Engineer: Which surface of the sulfur carrier protein CysO does this 94-residue minibinder cover?

The target is: MAKVRLAPVLRSFAGGSKIVNAQGDTLGALLTNLYQSYPSLKEQIQPEQELSRFVNVYVDDQDVRYLQGLETPVSESATVTLLPAMAGGR

The starting binder is: GPLPLPPVPESVLKALSPEEREYVLIGAAYFKQLAEALKKEKNPDIRRSIINLMAQIIGMVRDIAEEAELSEDDKRTLKAIADIAEIILEEVKQ

Predicted starting complex, target first:
């Protein structure tokens, strides 16, 4: 199972957990599995079909926007990190 | 009328732990961005997500105000900022 690491603002939607486990060969499948345990996370991460523009997702150290998005492969040893998406001056 | 979210005073930021300070600073920046997005968003599911994230940030600031090693004056300051953020959320929700 891959580990899903949650930014503080997201933890209440996963019962306060900082890290949870999920399964899936792609990010999309893994997130669908995650939402079975934590339906409130779906509302924040994917209120529609696409990833929310207000949440960034990393597979290991790589932003999935520069990979294959929801089709990004996820290994069983991967860490998926969910962070606030900041539109700062950078 | 519309209330600006006041910045957390530097003296309060210095009294917070590094982790608490980061949560407050990142939370305030994110809250402002989410508030602007909510004003323009028409999709009800996306609006609900924004509202939930803003509410979570308010709760985090209130939790820090309760739990942090702060003077009573600094706690009142953080609680007042959270109260103003809640008023802003109520205004932009429509």
């Amino acid at each position: 199972m891959a580990k899903v690491r949650l930014a503080p603002v997201l933890r209440s939607f996963a019962g306060g957990s900082k890290i949870v486990n999920a399964q899936g060969d792609t990010l999309g499948a893994l997130l669908t599995n995650l939402y079975q345990s934590y339906p409130s996370l779906k509302e924040q991460i994917q209120p529609e079909q696409e990833l929310s523009r207000f949440v960034n997702v990393y597979v290991d150290d790589q932003d999935v926007r520069y990979l294959q998005g929801l089709e990004t492969p996820v290994s069983e040893s991967a860490t998926v990190t969910l962070l606030p998406a900041m539109a700062g001056g950078r | 009328g519309p209330l600006p979210l006041p910045p957390v005073p530097e003296s309060v930021l210095k009294a917070l732990s590094p982790e608490e300070r980061e949560y407050v600073l990142i939370g305030a920046a994110y809250f402002k961005q989410l508030a602007e997005a909510l004003k323009k968003e028409k999709n009800p599911d996306i609006r609900r997500s924004i509202i939930n994230l803003m509410a979570q940030i308010i709760g985090m600031v209130r939790d820090i105000a309760e739990e942090a090693e702060l003077s009573e004056d600094d706690k009142r300051t953080l609680k007042a900022i959270a109260d103003i953020a809640e008023i802003i959320l109520e205004e932009v929700k429509q």

Analyst: A largely hydrophobic patch formed by the target's Pro8, Val9, Phe13, Pro47, Phe54, Pro84 and Met86, along with polar neighbours such as Ser12, Gln44, Glu48 and Arg53. The binder covers it with helices 2 and 3 and the loop between them. None of these binders has been made or assayed, so every structure and outcome is a prediction.

Engineer: The binder's Gln56, in helix 3, rests against target Val9 and hydrogen-bonds to Ser12. Does Gln56Ser improve or worsen predicted binding?

Analyst: It improves it greatly, and this variant becomes the current lead. Serine keeps the bond to target Ser12, adds one to the Val9 backbone and touches Phe13. Binder Ser49 also meets target Pro47. The shorter polar side chain probably lets the helix settle more snugly.

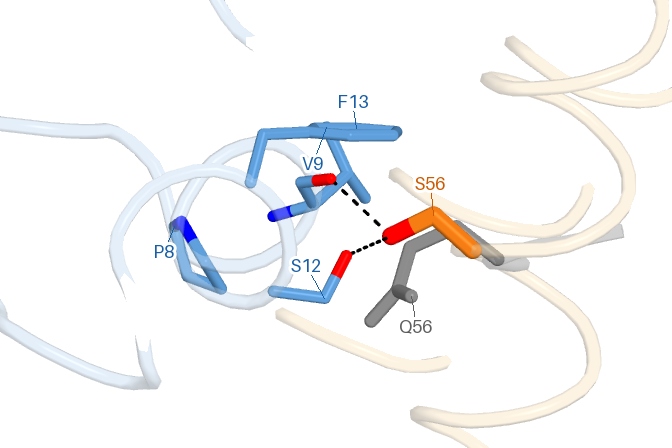
Gln56Ser beside target Pro8, Val9, Ser12 and Phe13, with the old side chain gray, the new one orange and target residues blue. The close-ups each come from a single predicted structure, whose polar contacts are dashed; a bond that most other predictions lack is treated as absent in the text.

Engineer: In helix 2, binder Tyr30 lies against target Val9, Pro84 and Met86 and hydrogen-bonds to the Phe54 backbone. Is Tyr30Leu predicted to strengthen or weaken binding?

Analyst: To weaken it sharply. Leucine keeps target Pro84 and Met86 but loses Val9 and the hydrogen bond. Gains elsewhere, including a salt bridge from binder Arg48 to target Glu43, apparently cannot make up for the missing tyrosine.

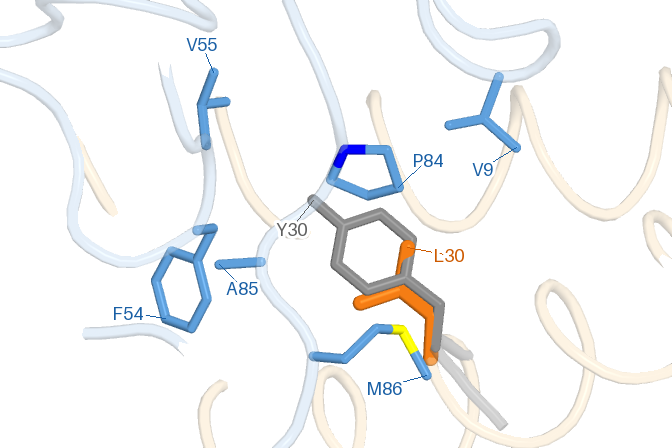
Tyr30Leu beside target Val9, Phe54, Pro84 and Met86.

Engineer: Is Tyr30Glu, replacing that same tyrosine, a neutral change?

Analyst: No, it's predicted to be highly detrimental. Glutamate touches only target Pro84, and binder Met60 loses target Pro8. A charge is probably costly among these nonpolar side chains.

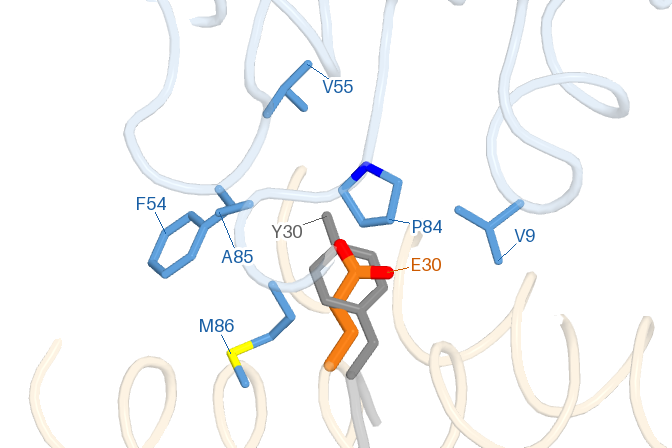
Tyr30Glu beside target Val9, Phe54, Pro84 and Met86.

Engineer: Binder Ile50, in helix 3, sits against target Phe54. What's the verdict on Ile50Met?

Analyst: Unfavourable, with much weaker computed binding. Methionine still meets Phe54, so the contacts don't explain it. Perhaps compact, branched isoleucine fits the ring better than a long, flexible chain.

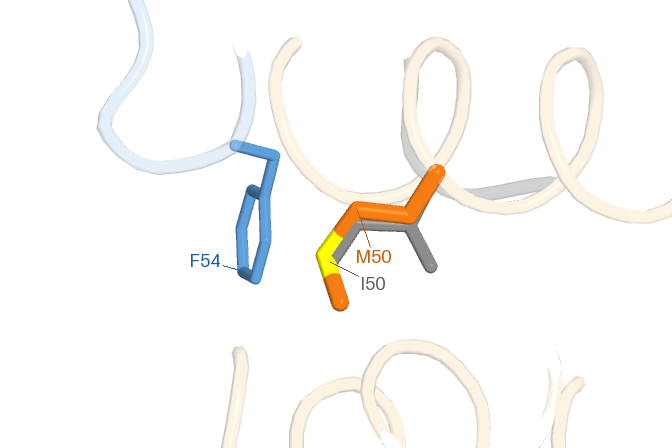
Ile50Met beside target Phe54.

Engineer: Back to binder Tyr30, with its nonpolar contacts and its bond to the target backbone. Gain, loss or no change from Tyr30Phe?

Analyst: Essentially no change is predicted, so the current lead keeps tyrosine. Phenylalanine gives up the hydrogen bond but contacts target Val9, Phe54, Pro84 and Met86. That suggests the ring matters more than the hydroxyl.

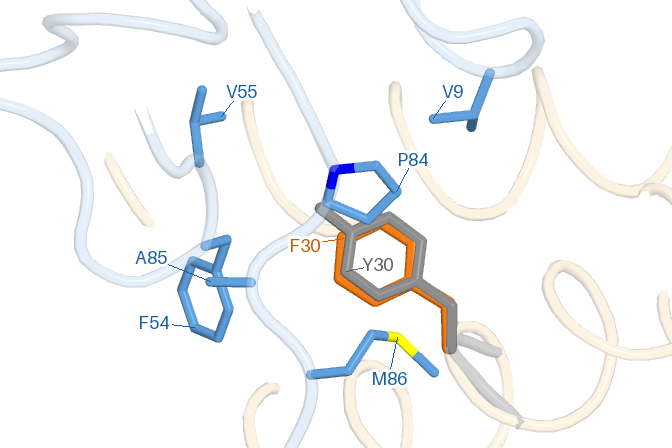
Tyr30Phe beside target Val9, Phe54, Pro84 and Met86.

Engineer: Binder Tyr23, in helix 2, leans on target Pro8. Does Tyr23Asp make the binder stickier?

Analyst: Yes, stickier as modelled, and Asp23 joins Ser56 in the current lead. Aspartate still touches Pro8 and gains no new partner, so the cause is unclear. A large ring seems unnecessary here.

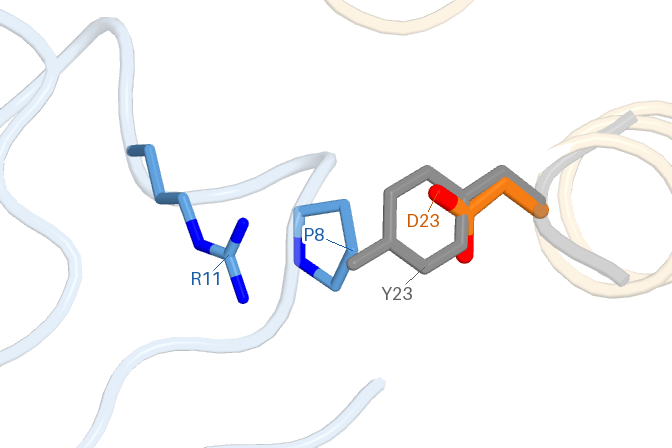
Tyr23Asp beside target Pro8 and Arg11.

Engineer: On this new lead, binder Tyr30 still spans target Val9, Pro84 and Met86. Does Tyr30Leu improve or worsen binding now?

Analyst: It worsens predicted binding severely. Leucine reaches only target Met86. Binder Gln33 also loses its bond to the target's Ala85 backbone, and binder Glu41 its salt bridge to target Arg53, so the disturbance seems to spread.

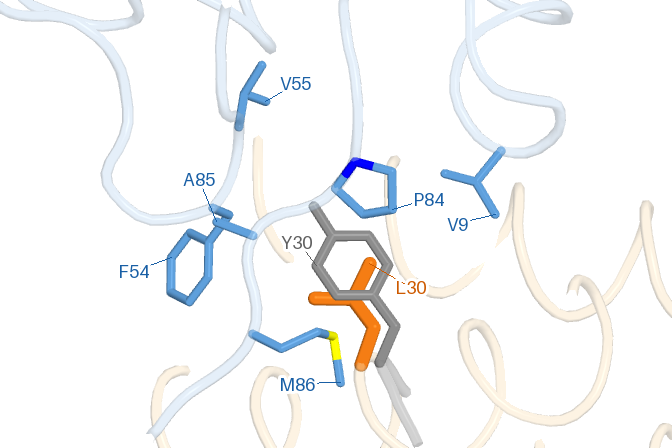
Tyr30Leu with target Val9, Phe54, Pro84, Ala85 and Met86.

Engineer: Binder Leu34, in helix 2, presses on target Phe54. Is Leu34Lys predicted to strengthen or weaken binding?

Analyst: To weaken it greatly. The modelled complex is too uncertain for me to describe new contacts. Plausibly, a charged lysine is a poor replacement for hydrophobic cover over that ring.

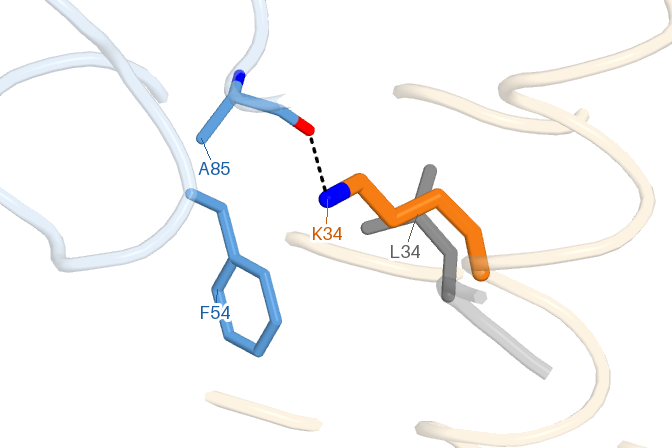
Leu34Lys beside target Phe54 and Ala85.

Engineer: Binder Ser49, in helix 3, hydrogen-bonds to target Gln44 and the Glu43 backbone, and touches Pro47. Is Ser49Asn neutral?

Analyst: No, it's expected to be very detrimental. Asparagine keeps those contacts and even adds bonds to the target's Ser52 and Gln44 backbone, though binder Leu53 loses target Gln44. The larger side chain may crowd a tight spot, and extra hydrogen bonds need not repay that.

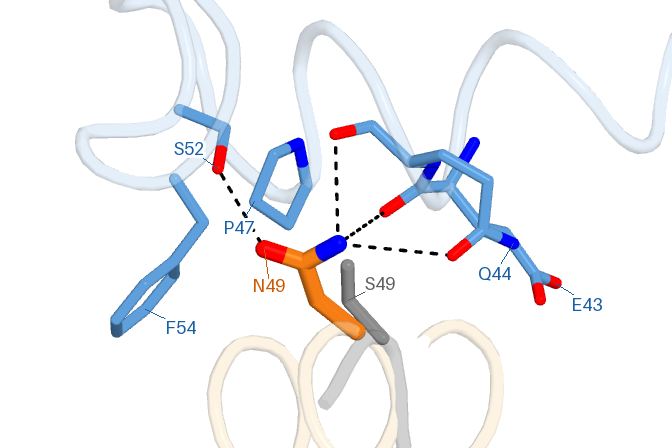
Ser49Asn beside target Glu43, Gln44, Pro47 and Ser52.

Engineer: What's the verdict on Ile50Trp, at the binder isoleucine resting on target Phe54?

Analyst: Strongly unfavourable in the prediction. Tryptophan still contacts Phe54, but the binder's links to target Ala85 and Arg53 disappear. Taken with methionine, this suggests the position needs a particular shape as well as hydrophobicity.

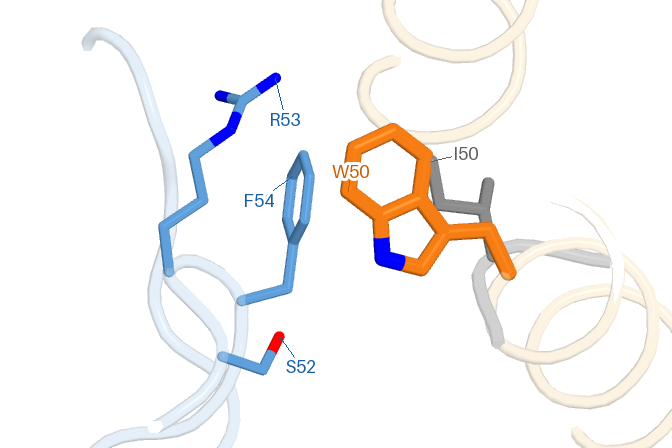
Ile50Trp beside target Ser52, Arg53 and Phe54.

Engineer: Binder Asp45, in helix 3, sits near another negative charge, target Glu48. Gain, loss or no change from Asp45Glu?

Analyst: No real change in computed binding, so aspartate stays. Glutamate avoids that close approach and grazes target Pro47, but binder Ile46 loses target Glu48. The effects may cancel.

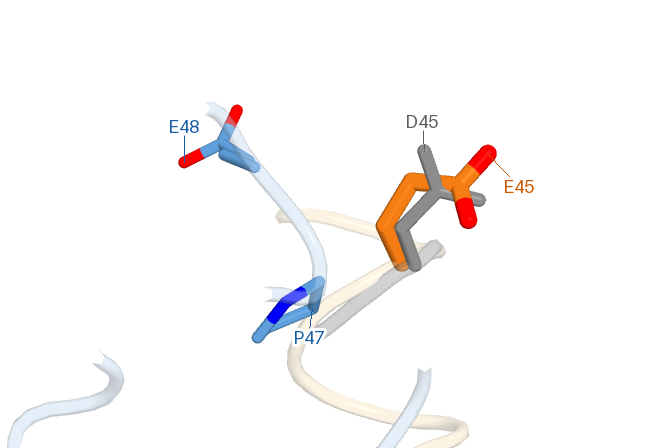
Asp45Glu beside target Pro47 and Glu48.

Engineer: Binder Leu53, in helix 3, nestles against target Phe13 and Gln44. Does Leu53Ile make the binder stickier?

Analyst: No, it's predicted to be less sticky. Isoleucine has the same partners, which leaves the drop unexplained. Branching closer to the backbone may suit this space less well.

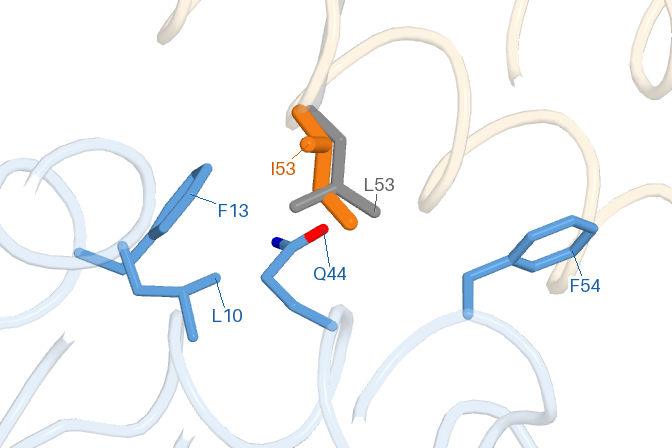
Leu53Ile beside target Leu10, Phe13, Gln44 and Phe54.

Engineer: Next door, binder Asn52 touches target Phe13. Does Asn52Lys improve or worsen binding?

Analyst: Neither; it looks neutral in the prediction and isn't carried forward. Lysine keeps Phe13 and adds a salt bridge to target Glu43. Such pairs often yield little when water competes for both charges, which may apply here.

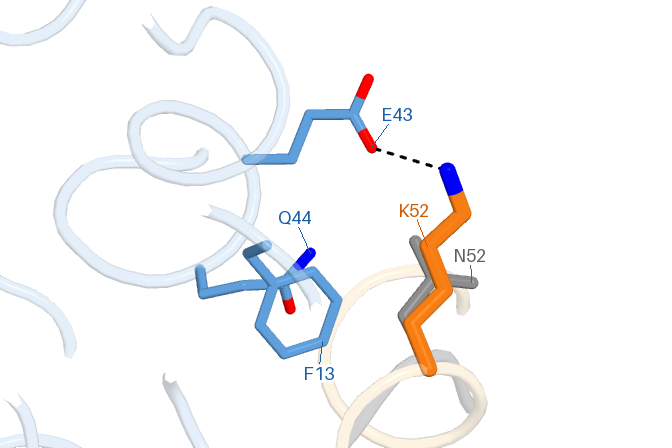
Asn52Lys beside target Phe13, Glu43 and Gln44.

Engineer: Binder Ile57, in helix 3, contacts target Val9. Is Ile57Ala predicted to strengthen or weaken binding?

Analyst: To strengthen it, so Ala57 enters the current lead. Alanine only brushes Val9, so added contact isn't the reason. It may relieve crowding or steady the helix, since alanine is a good helix former.

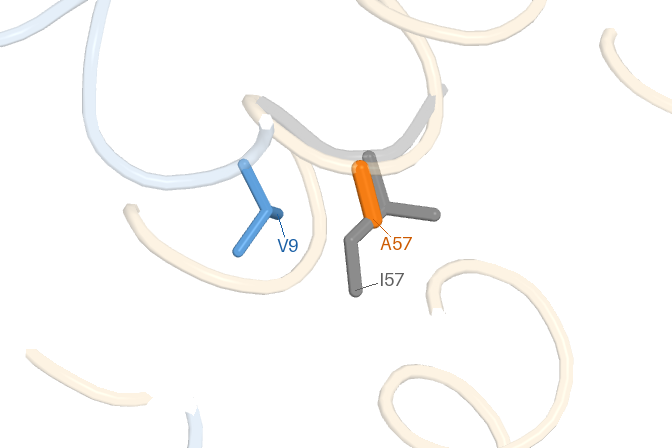
Ile57Ala beside target Val9.

Engineer: With Ala57 in place, binder Tyr30 retains its contacts, including the bond to target Phe54. Is Tyr30Leu neutral in this setting?

Analyst: No, modelled binding again falls steeply. Leucine now reaches target Val9, Pro84 and Met86, but the bond is gone and binder Leu53 loses target Phe13 and Gln44. The ring may help seat the wider interface.

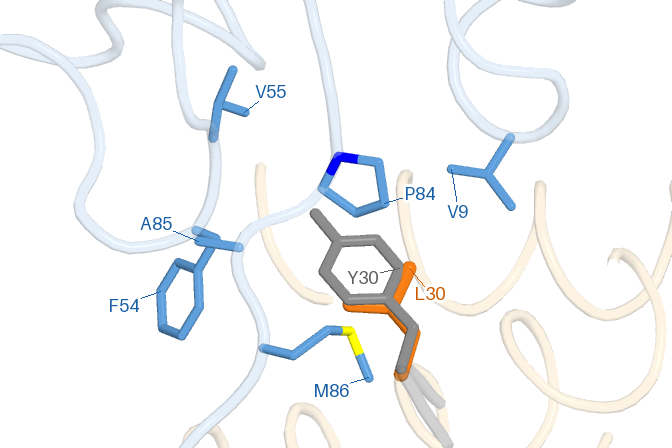
Tyr30Leu with target Val9, Phe54, Pro84 and Met86.

Engineer: What's the verdict on Asn52Gly, which removes a binder side chain lying on target Phe13?

Analyst: Neutral. Predicted binding is about the same, and asparagine stays. Glycine only skims target Phe13 and Gln44, while binder Gln33 gains contact with target Ala87. As lysine is also tolerated, this side chain probably contributes little.

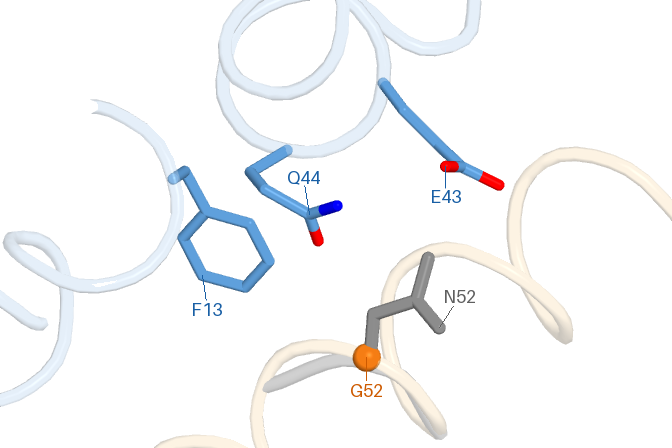
Asn52Gly beside target Phe13, Glu43 and Gln44.

Engineer: Gain, loss or no change from Tyr30Gln, where the binder's tyrosine both covers nonpolar target residues and bonds to the backbone?

Analyst: A large predicted loss. Glutamine preserves the bond to target Phe54 but otherwise touches only Pro84. Binder Leu53 loses target Phe13 and binder Met60 loses target Val9, although binder Glu19 gains a salt bridge to target Lys18. The hydrogen bond apparently cannot stand in for the ring.

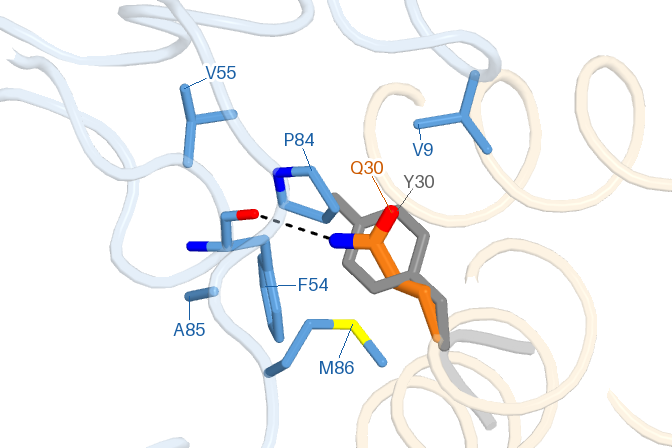
Tyr30Gln beside target Val9, Phe54, Pro84 and Met86.

Engineer: Which variant ranks best overall?

Analyst: The one combining Gln56Ser, Tyr23Asp and Ile57Ala. It is predicted to bind far better than the starting binder, and its interface is modelled with confidence.

Its sequence is: GPLPLPPVPESVLKALSPEEREDVLIGAAYFKQLAEALKKEKNPDIRRSIINLMASAIGMVRDIAEEAELSEDDKRTLKAIADIAEIILEEVKQ

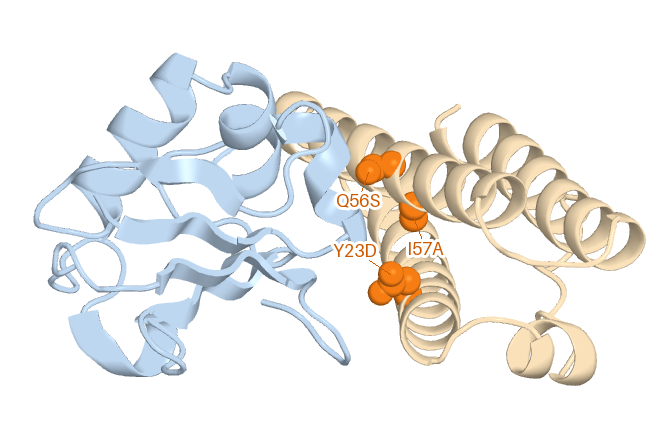
The whole final complex, with the target pale blue, the binder pale orange and the binder's Asp23, Ser56 and Ala57 side chains as orange spheres.

Engineer: So what does this target want from a binder?

Analyst: The predictions favour an aromatic ring at binder position 30, over target Val9, Pro84 and Met86. Tyrosine or phenylalanine serves, while leucine, glutamate and glutamine fare much worse. Against target Phe54, they favour binder Leu34 and Ile50, so avoid lysine at the first and longer or bulkier side chains at the second. At binder position 53, facing target Phe13 and Gln44, leucine is preferred to isoleucine.

Where helix 3 bonds to the target backbone, at binder positions 49 and 56, they favour serine over the larger amides. Smaller residues also do better at binder positions 23 and 57, with aspartate and alanine respectively, while 45 and 52 tolerate the substitutions tried. Overall, the predictions favour well-fitted hydrophobic side chains with small polar ones alongside, and an extra hydrogen bond or salt bridge alone is no reason to expect tighter binding.